Q: The target is a bacterial CENP-V/GFA domain-containing protein.

Target sequence: MTKNTGGCFCGAVRYEVSAPLTAVTYCHCSKCRKWHGHVGAYAAVDRDGFRLTAEHGLKWHTVSPTVRRGFCVECGSSVLFDEAPSAKMSICAGTLESPTGIREKAHIYLGSKGDYYDITPGLVEYDTFPGK

Starting binder: GKELFGDESEEEAEKKFRKYAKKWLKKNGIEPTPKNIQALADLLILIRAMYQNEPIAKNPKIRADWLNNEGNQIAEKGLLTKEEIKKFLKEVLQ

Modelled complex:
């Protein structure tokens, strides 16, 4: 099983991944675009396979009672997306150290896509969210 | 406790949580404004969501991290004191 590491730009937030990561999903919703300054790119891992190894820079921005975004207060990097009902922790894919061992798979919330960019065909495309 | 956390719809659960929050505020001599009613109901919404997630439900450190984060933000907004929030959570979680 591939072990991954990653963290924010400055090192004040770091993590280890000890379980398989999902492929990368791009979220085009307006909240993700405002938060990231473009689309959100996420991989996810079962919570038992995720561990913070440095957290002194970690701050949580509460989006709703059950949703929070983890970022580094020192450098501003967006690192985590955490939903309390989910069995998985979502990681901003750009914070993973190479080699990641994963590839892109899908776009979600294309119905809310920004107007300033195009996407290349070839990935799975959802107007909102798969299956539900 | 009581069957505060049942299997009703999310909308019915949230309504029940606001009623419970309002009663608790009155019992404890705290003005039940719409904002502090909703702040306590939001904690109950979070607890319900955590019980639906076995990895979180079984991990006291993760549960405490979530509840401390939400509770600290409620206190920072001046809606309730940290001590009032701790008392509420203790009663709900016992």
């Amino acid at each position: 099983m591939t072990k991954n590491t990653g963290g924010c730009f400055c090192g004040a937030v770091r993590y280890e991944v000890s379980a398989p990561l999902t492929a990368v999903t791009y979220c085009h919703c307006s909240k993700c675009r405002k938060w990231h300054g473009h689309v959100g790119a996420y991989a996810a891992v079962d919570r038992d396979g995720f561990r913070l190894t440095a957290e002194h820079g970690l701050k949580w921005h509460t989006v709703s009672p059950t949703v929070r975004r983890g970022f580094c207060v020192e450098c501003g990097s967006s690192v985590l997306f955490d939903e309390a009902p989910s069995a998985k922790m979502s990681i901003c894919a750009g914070t993973l150290e190479s080699p990641t061992g994963i590839r892109e798979k899908a776009h979600i919330y294309l119905g809310s896509k920004g107007d300033y960019y195009d996407i290349t065909p070839g990935l799975v495309e959802y107007d909102t969210f798969p299956g539900k | 406790g009581k069957e505060l956390f049942g299997d009703e719809s999310e909308e019915e659960a949230e309504k029940k949580f606001r009623k419970y929050a309002k009663k608790w505020l009155k019992k404890n001599g705290i003005e039940p404004t719409p904002k502090n009613i909703q702040a306590l109901a939001d904690l109950l919404i979070l607890i319900r969501a955590m019980y639906q997630n076995e990895p979180i439900a079984k991990n006291p450190k993760i549960r405490a991290d979530w509840l401390n984060n939400e509770g600290n933000q409620i206190a920072e907004k001046g809606l309730l004191t940290k001590e009032e929030i701790k008392k509420f959570l203790k009663e709900v979680l016992q």

A: All structures and binding outcomes here are computed predictions, not assay measurements.

Q: What does P55T do to the binder?

A: The modelled interaction gets stronger, and the mutation is carried forward. Proline in helix 3 rests against target R47, whereas threonine only grazes R47 and D48. Binder N53 also loses its hydrogen bond to the target's A84 backbone, so the contacts don't explain the gain.

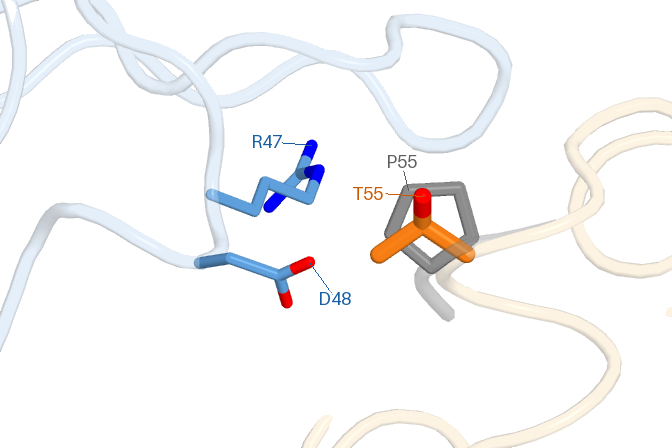
P55T beside target R47 and D48, with the old side chain gray, the new one orange and target residues blue. Each close-up shows one of several predicted models, with close polar atoms joined by dashes; the text follows the consensus of the predictions, so the two can differ.

Q: Building on that, what about I45K+L46E?

A: Predicted binding is far weaker. In helix 2, I45 lies against target P65, and L46 brushes target P65, T66 and A84. The mutant has no reliable placement, perhaps because charges suit this largely nonpolar patch poorly.

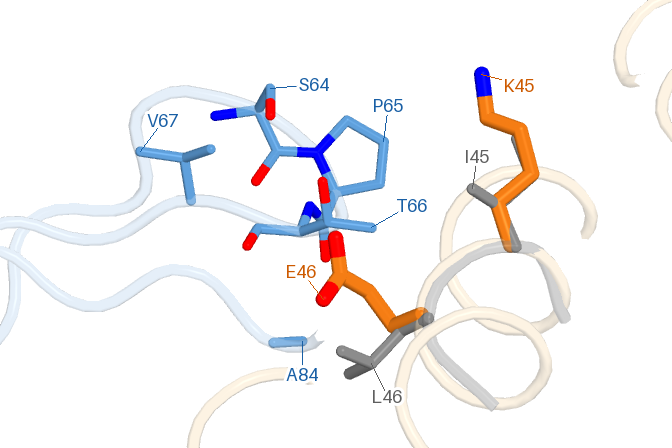
I45K+L46E overlaid on the earlier pose, near target S64, P65, T66, V67 and A84.

Q: And A49R+D65E?

A: This also greatly weakens the modelled interaction, leaving the binding position uncertain. Binder A49 sits against target T66 and P85, while binder D65 forms a salt bridge with target R68. Arginine may crowd the interface, or the longer glutamate may misplace its charge.

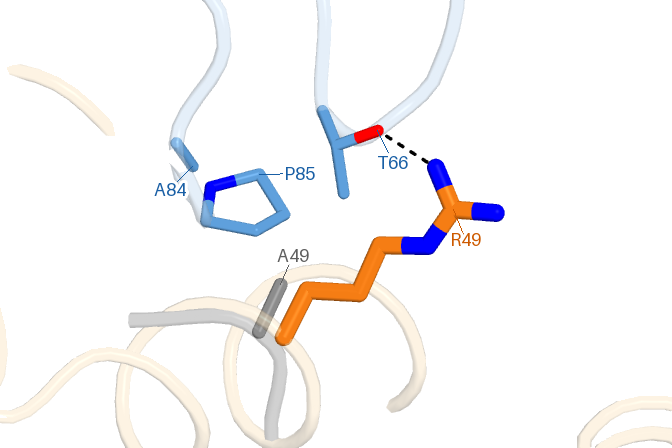
A49R with target T66, A84 and P85.

Q: How does I45W+Q73I fare?

A: The computed interaction is much weaker, with no trustworthy pose. Tryptophan adds bulk where isoleucine meets target P65, and isoleucine at binder position 73 cannot reproduce glutamine's hydrogen bond to target T62. Either could be responsible.

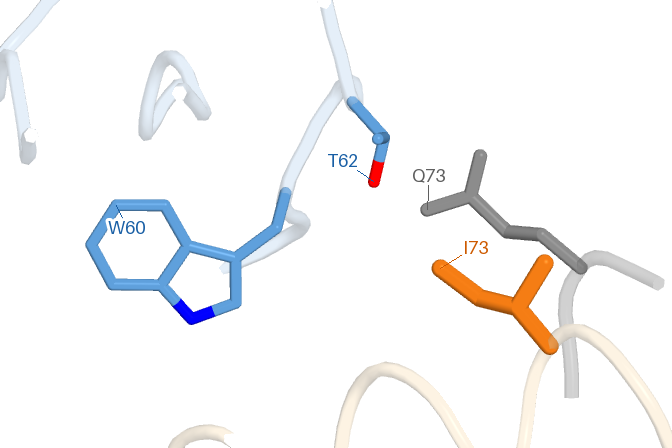
Q73I near target W60 and T62.

Q: What happens with N69Y+Q73L?

A: The modelled interaction weakens. Tyrosine keeps asparagine's contact with target W60 and adds a hydrogen bond to its backbone, but leucine gives up the bond to target T62. Binder D65 also loses its salt bridge, and binder W66 its contact with target V67. These losses may outweigh the new bond.

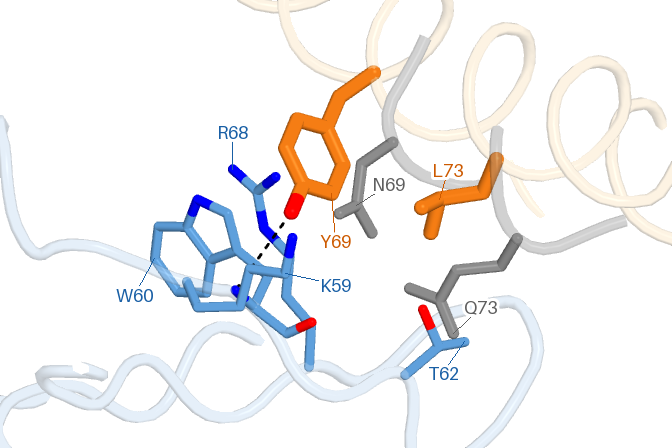
N69Y+Q73L with target K59, W60, T62 and R68.

Q: What about D42N+W66Y?

A: Predicted binding weakens sharply, and no dependable arrangement emerges. Binder D42 touches target P65, while W66 in helix 4 spreads across target T66, V67, R68, D82, E83 and A84. A smaller ring may cover that surface poorly, though D42N could contribute.

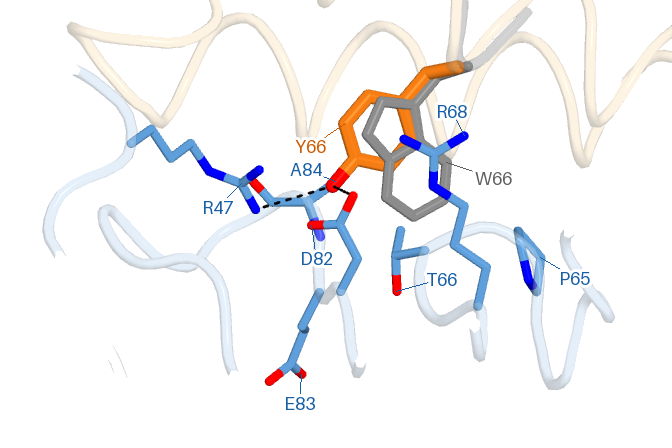
W66Y among target R47, P65, T66, R68, D82, E83 and A84.

Q: And N53S+Q73H?

A: The modelled interaction strengthens, making this the best design so far. Serine in the binder's loop still touches target P85, but drops asparagine's contact with A87 and its hydrogen bonds to the P85 and S86 backbone. Histidine leans on target T62 without glutamine's hydrogen bond, and binder E70 also stops bonding to T62. The gain has no evident source in these contacts.

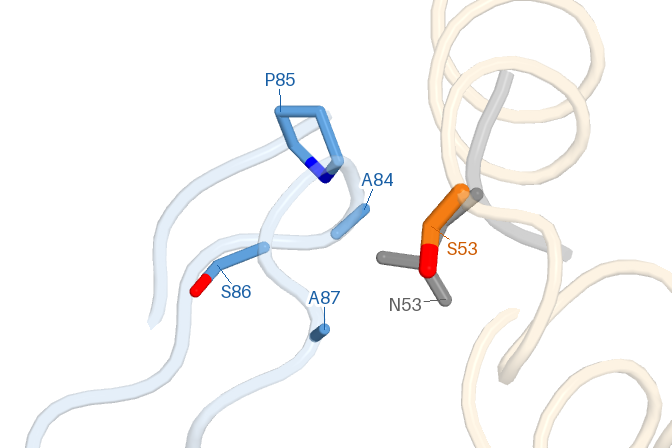
N53S beside target A84, P85, S86 and A87.

Q: With that pair kept, what does I45V+W66Y do?

A: It makes the computed interaction far weaker. Valine only skims target P65, where isoleucine makes fuller contact. Tyrosine hydrogen-bonds to target R47 and D82 but loses tryptophan's contacts with T66, V67 and E83. The new polar bonds apparently cannot replace the packing lost at the two positions.

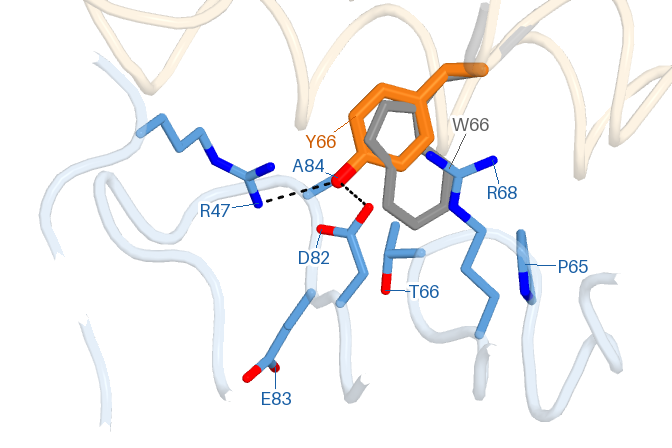
W66Y surrounded by target R47, P65, T66, R68, D82, E83 and A84.

Q: How about Q52E+E70D?

A: Expected binding is much weaker, and the mutant cannot be placed with confidence. Binder Q52 grazes target P85, and binder E70 rests on target P65. Added negative charge at 52 or shorter reach at 70 might be the cause.

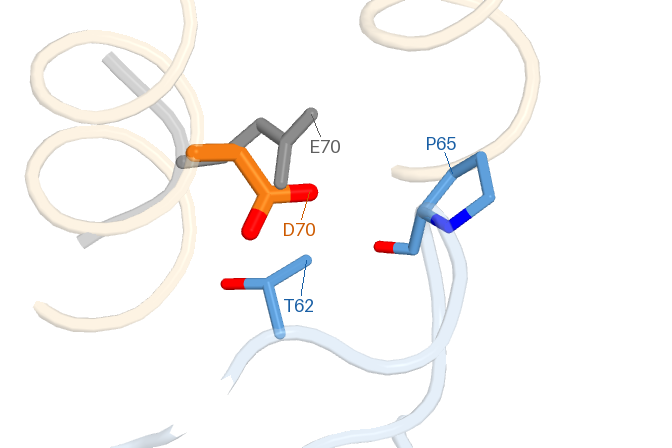
E70D near target T62 and P65.

Q: And Q52M+E70L, at the same positions?

A: Here the modelled interaction gets stronger, so both mutations join the best design so far. Methionine loses glutamine's light touch on target P85 and finds no lasting partner. Leucine keeps the contact with target P65, whose nonpolar ring plausibly prefers it to glutamate, although neither mutation is examined alone.

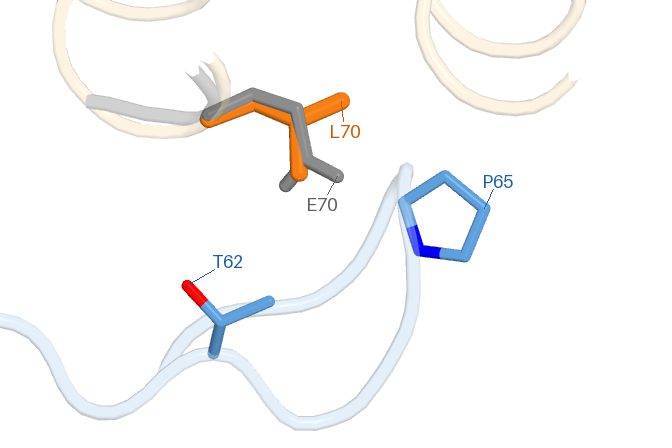
E70L beside target T62 and P65.

Q: From there, what does L46I change?

A: Predicted binding stays about the same, so leucine remains. Both isomers lie against target T66, and binder A49's lost contact with target P85 carries no clear net cost.

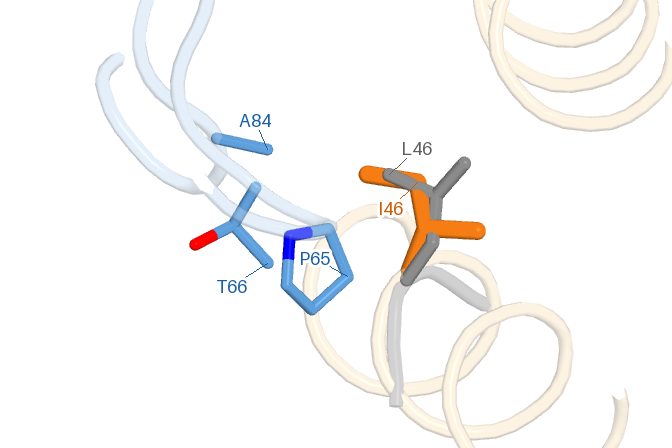
L46I with target P65, T66 and A84.

Q: What about W66Q alone?

A: The modelled interaction becomes far weaker. Tryptophan's whole footprint, across target T66 to R68 and D82 to A84, gives way to a hydrogen bond with D82. This mutant isolates binder position 66 and suggests that its broad aromatic surface anchors the interface.

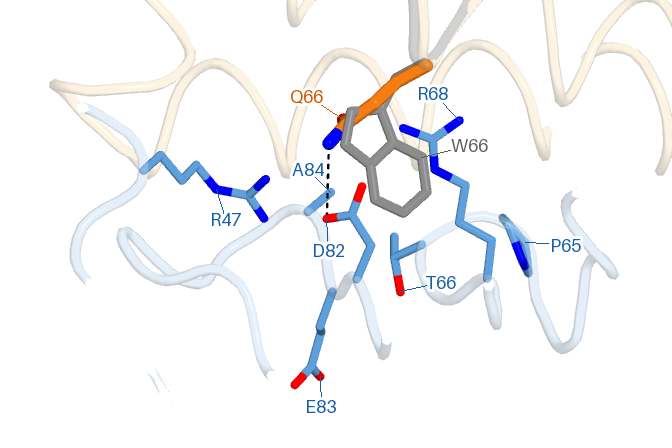
W66Q among target R47, P65, T66, R68, D82, E83 and A84.

Q: How does I45Y+A49L do?

A: Computed binding weakens greatly. Both new side chains touch target T66, but position 45 leaves target P65 and position 49 leaves target P85. Binder N69 gains a hydrogen bond to target T62, yet the added bulk may keep helix 2 from settling against the prolines.

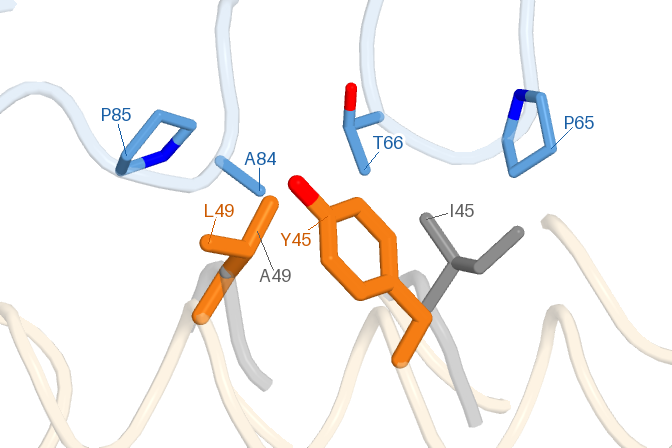
I45Y+A49L with target P65, T66, A84 and P85.

Q: What comes of I56R+N69Y?

A: The result is a weaker modelled interaction. Arginine hydrogen-bonds to the backbone of target A84 and S86, but puts a positive charge near target R47, which isoleucine simply rests against. Tyrosine stays on target W60 and, like binder H73, gains a bond to target T62. Binder T55 loses target R47, and binder W66 loses target E83. Repulsion and lost packing may outweigh the added bonds.

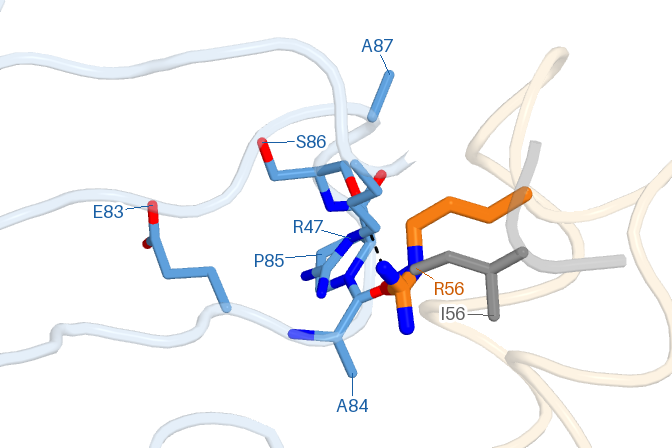
I56R near target R47 and E83 through A87.

Q: And A49V by itself?

A: Predicted binding gets weaker. Valine keeps alanine's contacts with target T66 and P85 and adds A84, but binder I45 comes away from target P65. Even a modest increase in size here seems to disturb the fit a helical turn away.

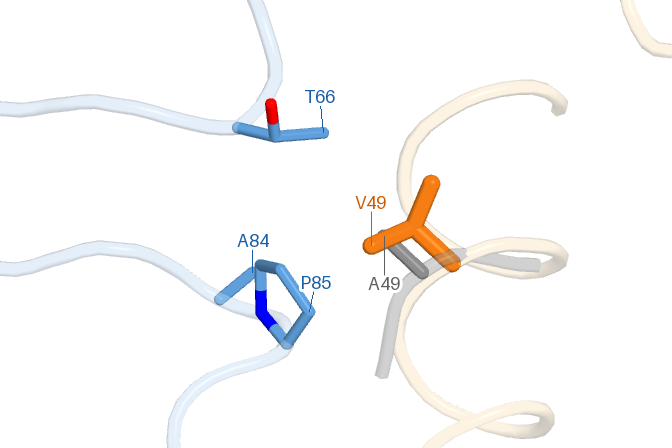
A49V beside target T66, A84 and P85.

Q: What does S53N+W66Y give?

A: A much weaker modelled interaction, with no convincing pose. The mutations alter serine's contact with target P85 and tryptophan's broad footprint. Every mutant containing W66Y fares far worse, which casts suspicion on tyrosine, though it always comes with another mutation.

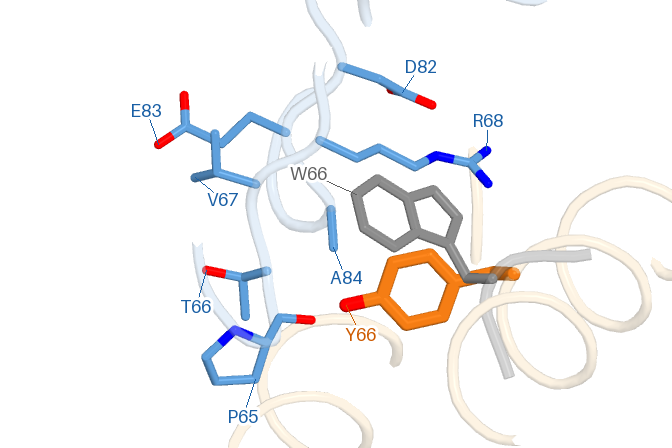
W66Y overlaid on the earlier pose, with target P65 through R68 and D82 through A84.

Q: How about T55P+L70R?

A: The computed interaction weakens. Proline keeps threonine's contact with target R47 and adds A87, while binder S53 gains a hydrogen bond to the target's S86 backbone. Arginine, however, only brushes target T62, S64 and P65. Losing leucine's fit against P65 may matter, as may undoing the earlier gain from P55T.

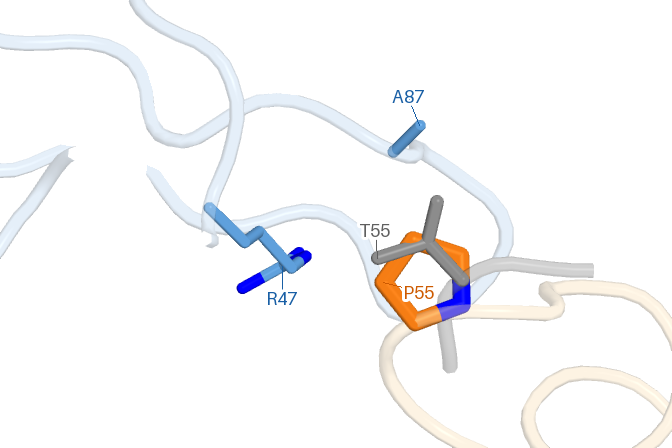
T55P with target R47 and A87.

Q: And I45N+W66N?

A: Expected binding is far weaker, and the binder's placement is unresolved. Small polar side chains replace both the isoleucine on target P65 and the central tryptophan, probably removing much of the nonpolar contact surface.

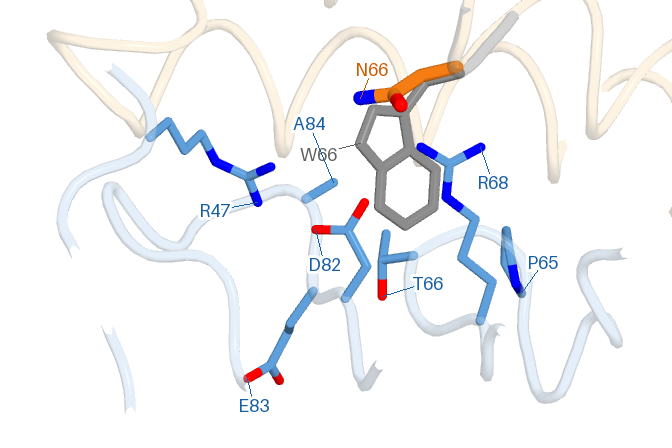
W66N overlaid on the earlier pose, near target R47, P65, T66, R68 and D82 through A84.

Q: What happens with S53F+I56W?

A: The modelled interaction gets much weaker. Phenylalanine touches target P85 as serine does, but tryptophan holds none of isoleucine's contacts with target R47, A84 and P85. Binder T55 also parts from target R47, suggesting that the large rings displace this end of the interface.

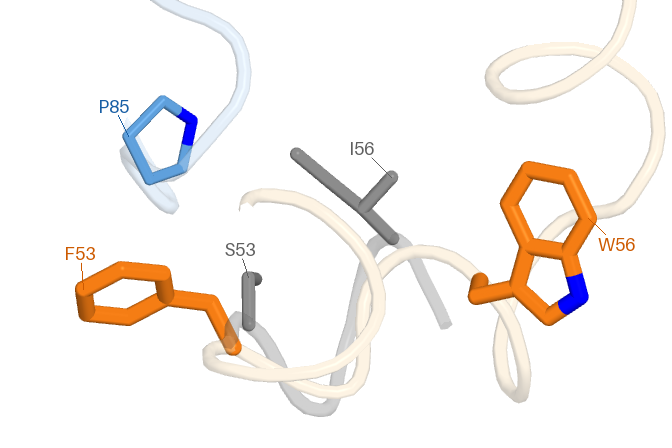
S53F+I56W near target P85, with the old binder overlaid on the new pose.

Q: Which design is best overall?

A: The one carrying Q52M+N53S+P55T+E70L+Q73H. Its modelled interaction is far stronger than the starting binder's, and its interface is predicted with confidence.

Final binder: GKELFGDESEEEAEKKFRKYAKKWLKKNGIEPTPKNIQALADLLILIRAMYMSETIAKNPKIRADWLNNLGNHIAEKGLLTKEEIKKFLKEVLQ

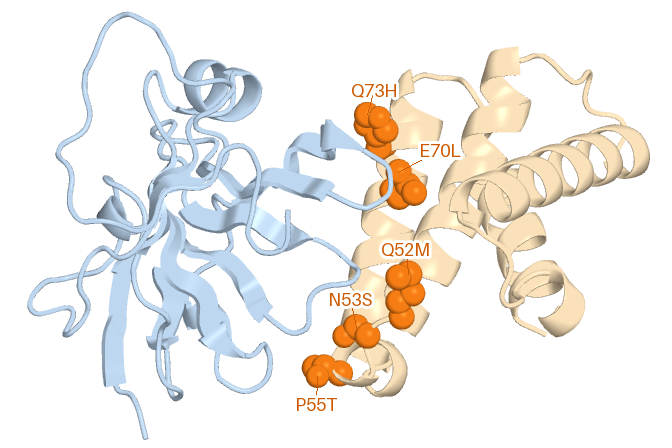
The final complex, with the target pale blue, the binder pale orange and side chains that differ from the start as orange spheres.

Q: What does this target want from a binder?

A: The predictions favor tryptophan at binder position 66, spanning target T66 to R68 and D82 to A84, with binder D65 alongside to pair with target R68. Along helix 2, they favor medium aliphatic side chains at 45 and 46 and a small alanine at 49, fitted to the target loops bearing P65, T66 and P85. Binder D42 and L70 also meet target P65, and binder I56 suits the patch at target R47, A84 and P85.

Around the edges, the preferred binder has T55 by target R47, S53 by target P85, N69 by target W60 and H73 by target T62. Support for M52, S53, L70 and H73 comes only from paired mutations.

The predictions argue against shrinking binder W66 or enlarging A49. Less directly, they disfavor bulky rings at 45 or 56, charges at 45 and 46, and a positive charge beside target R47. Extra hydrogen bonds repeatedly accompany weaker predicted binding when packing is lost, so the predictions favor preserving the close fit first.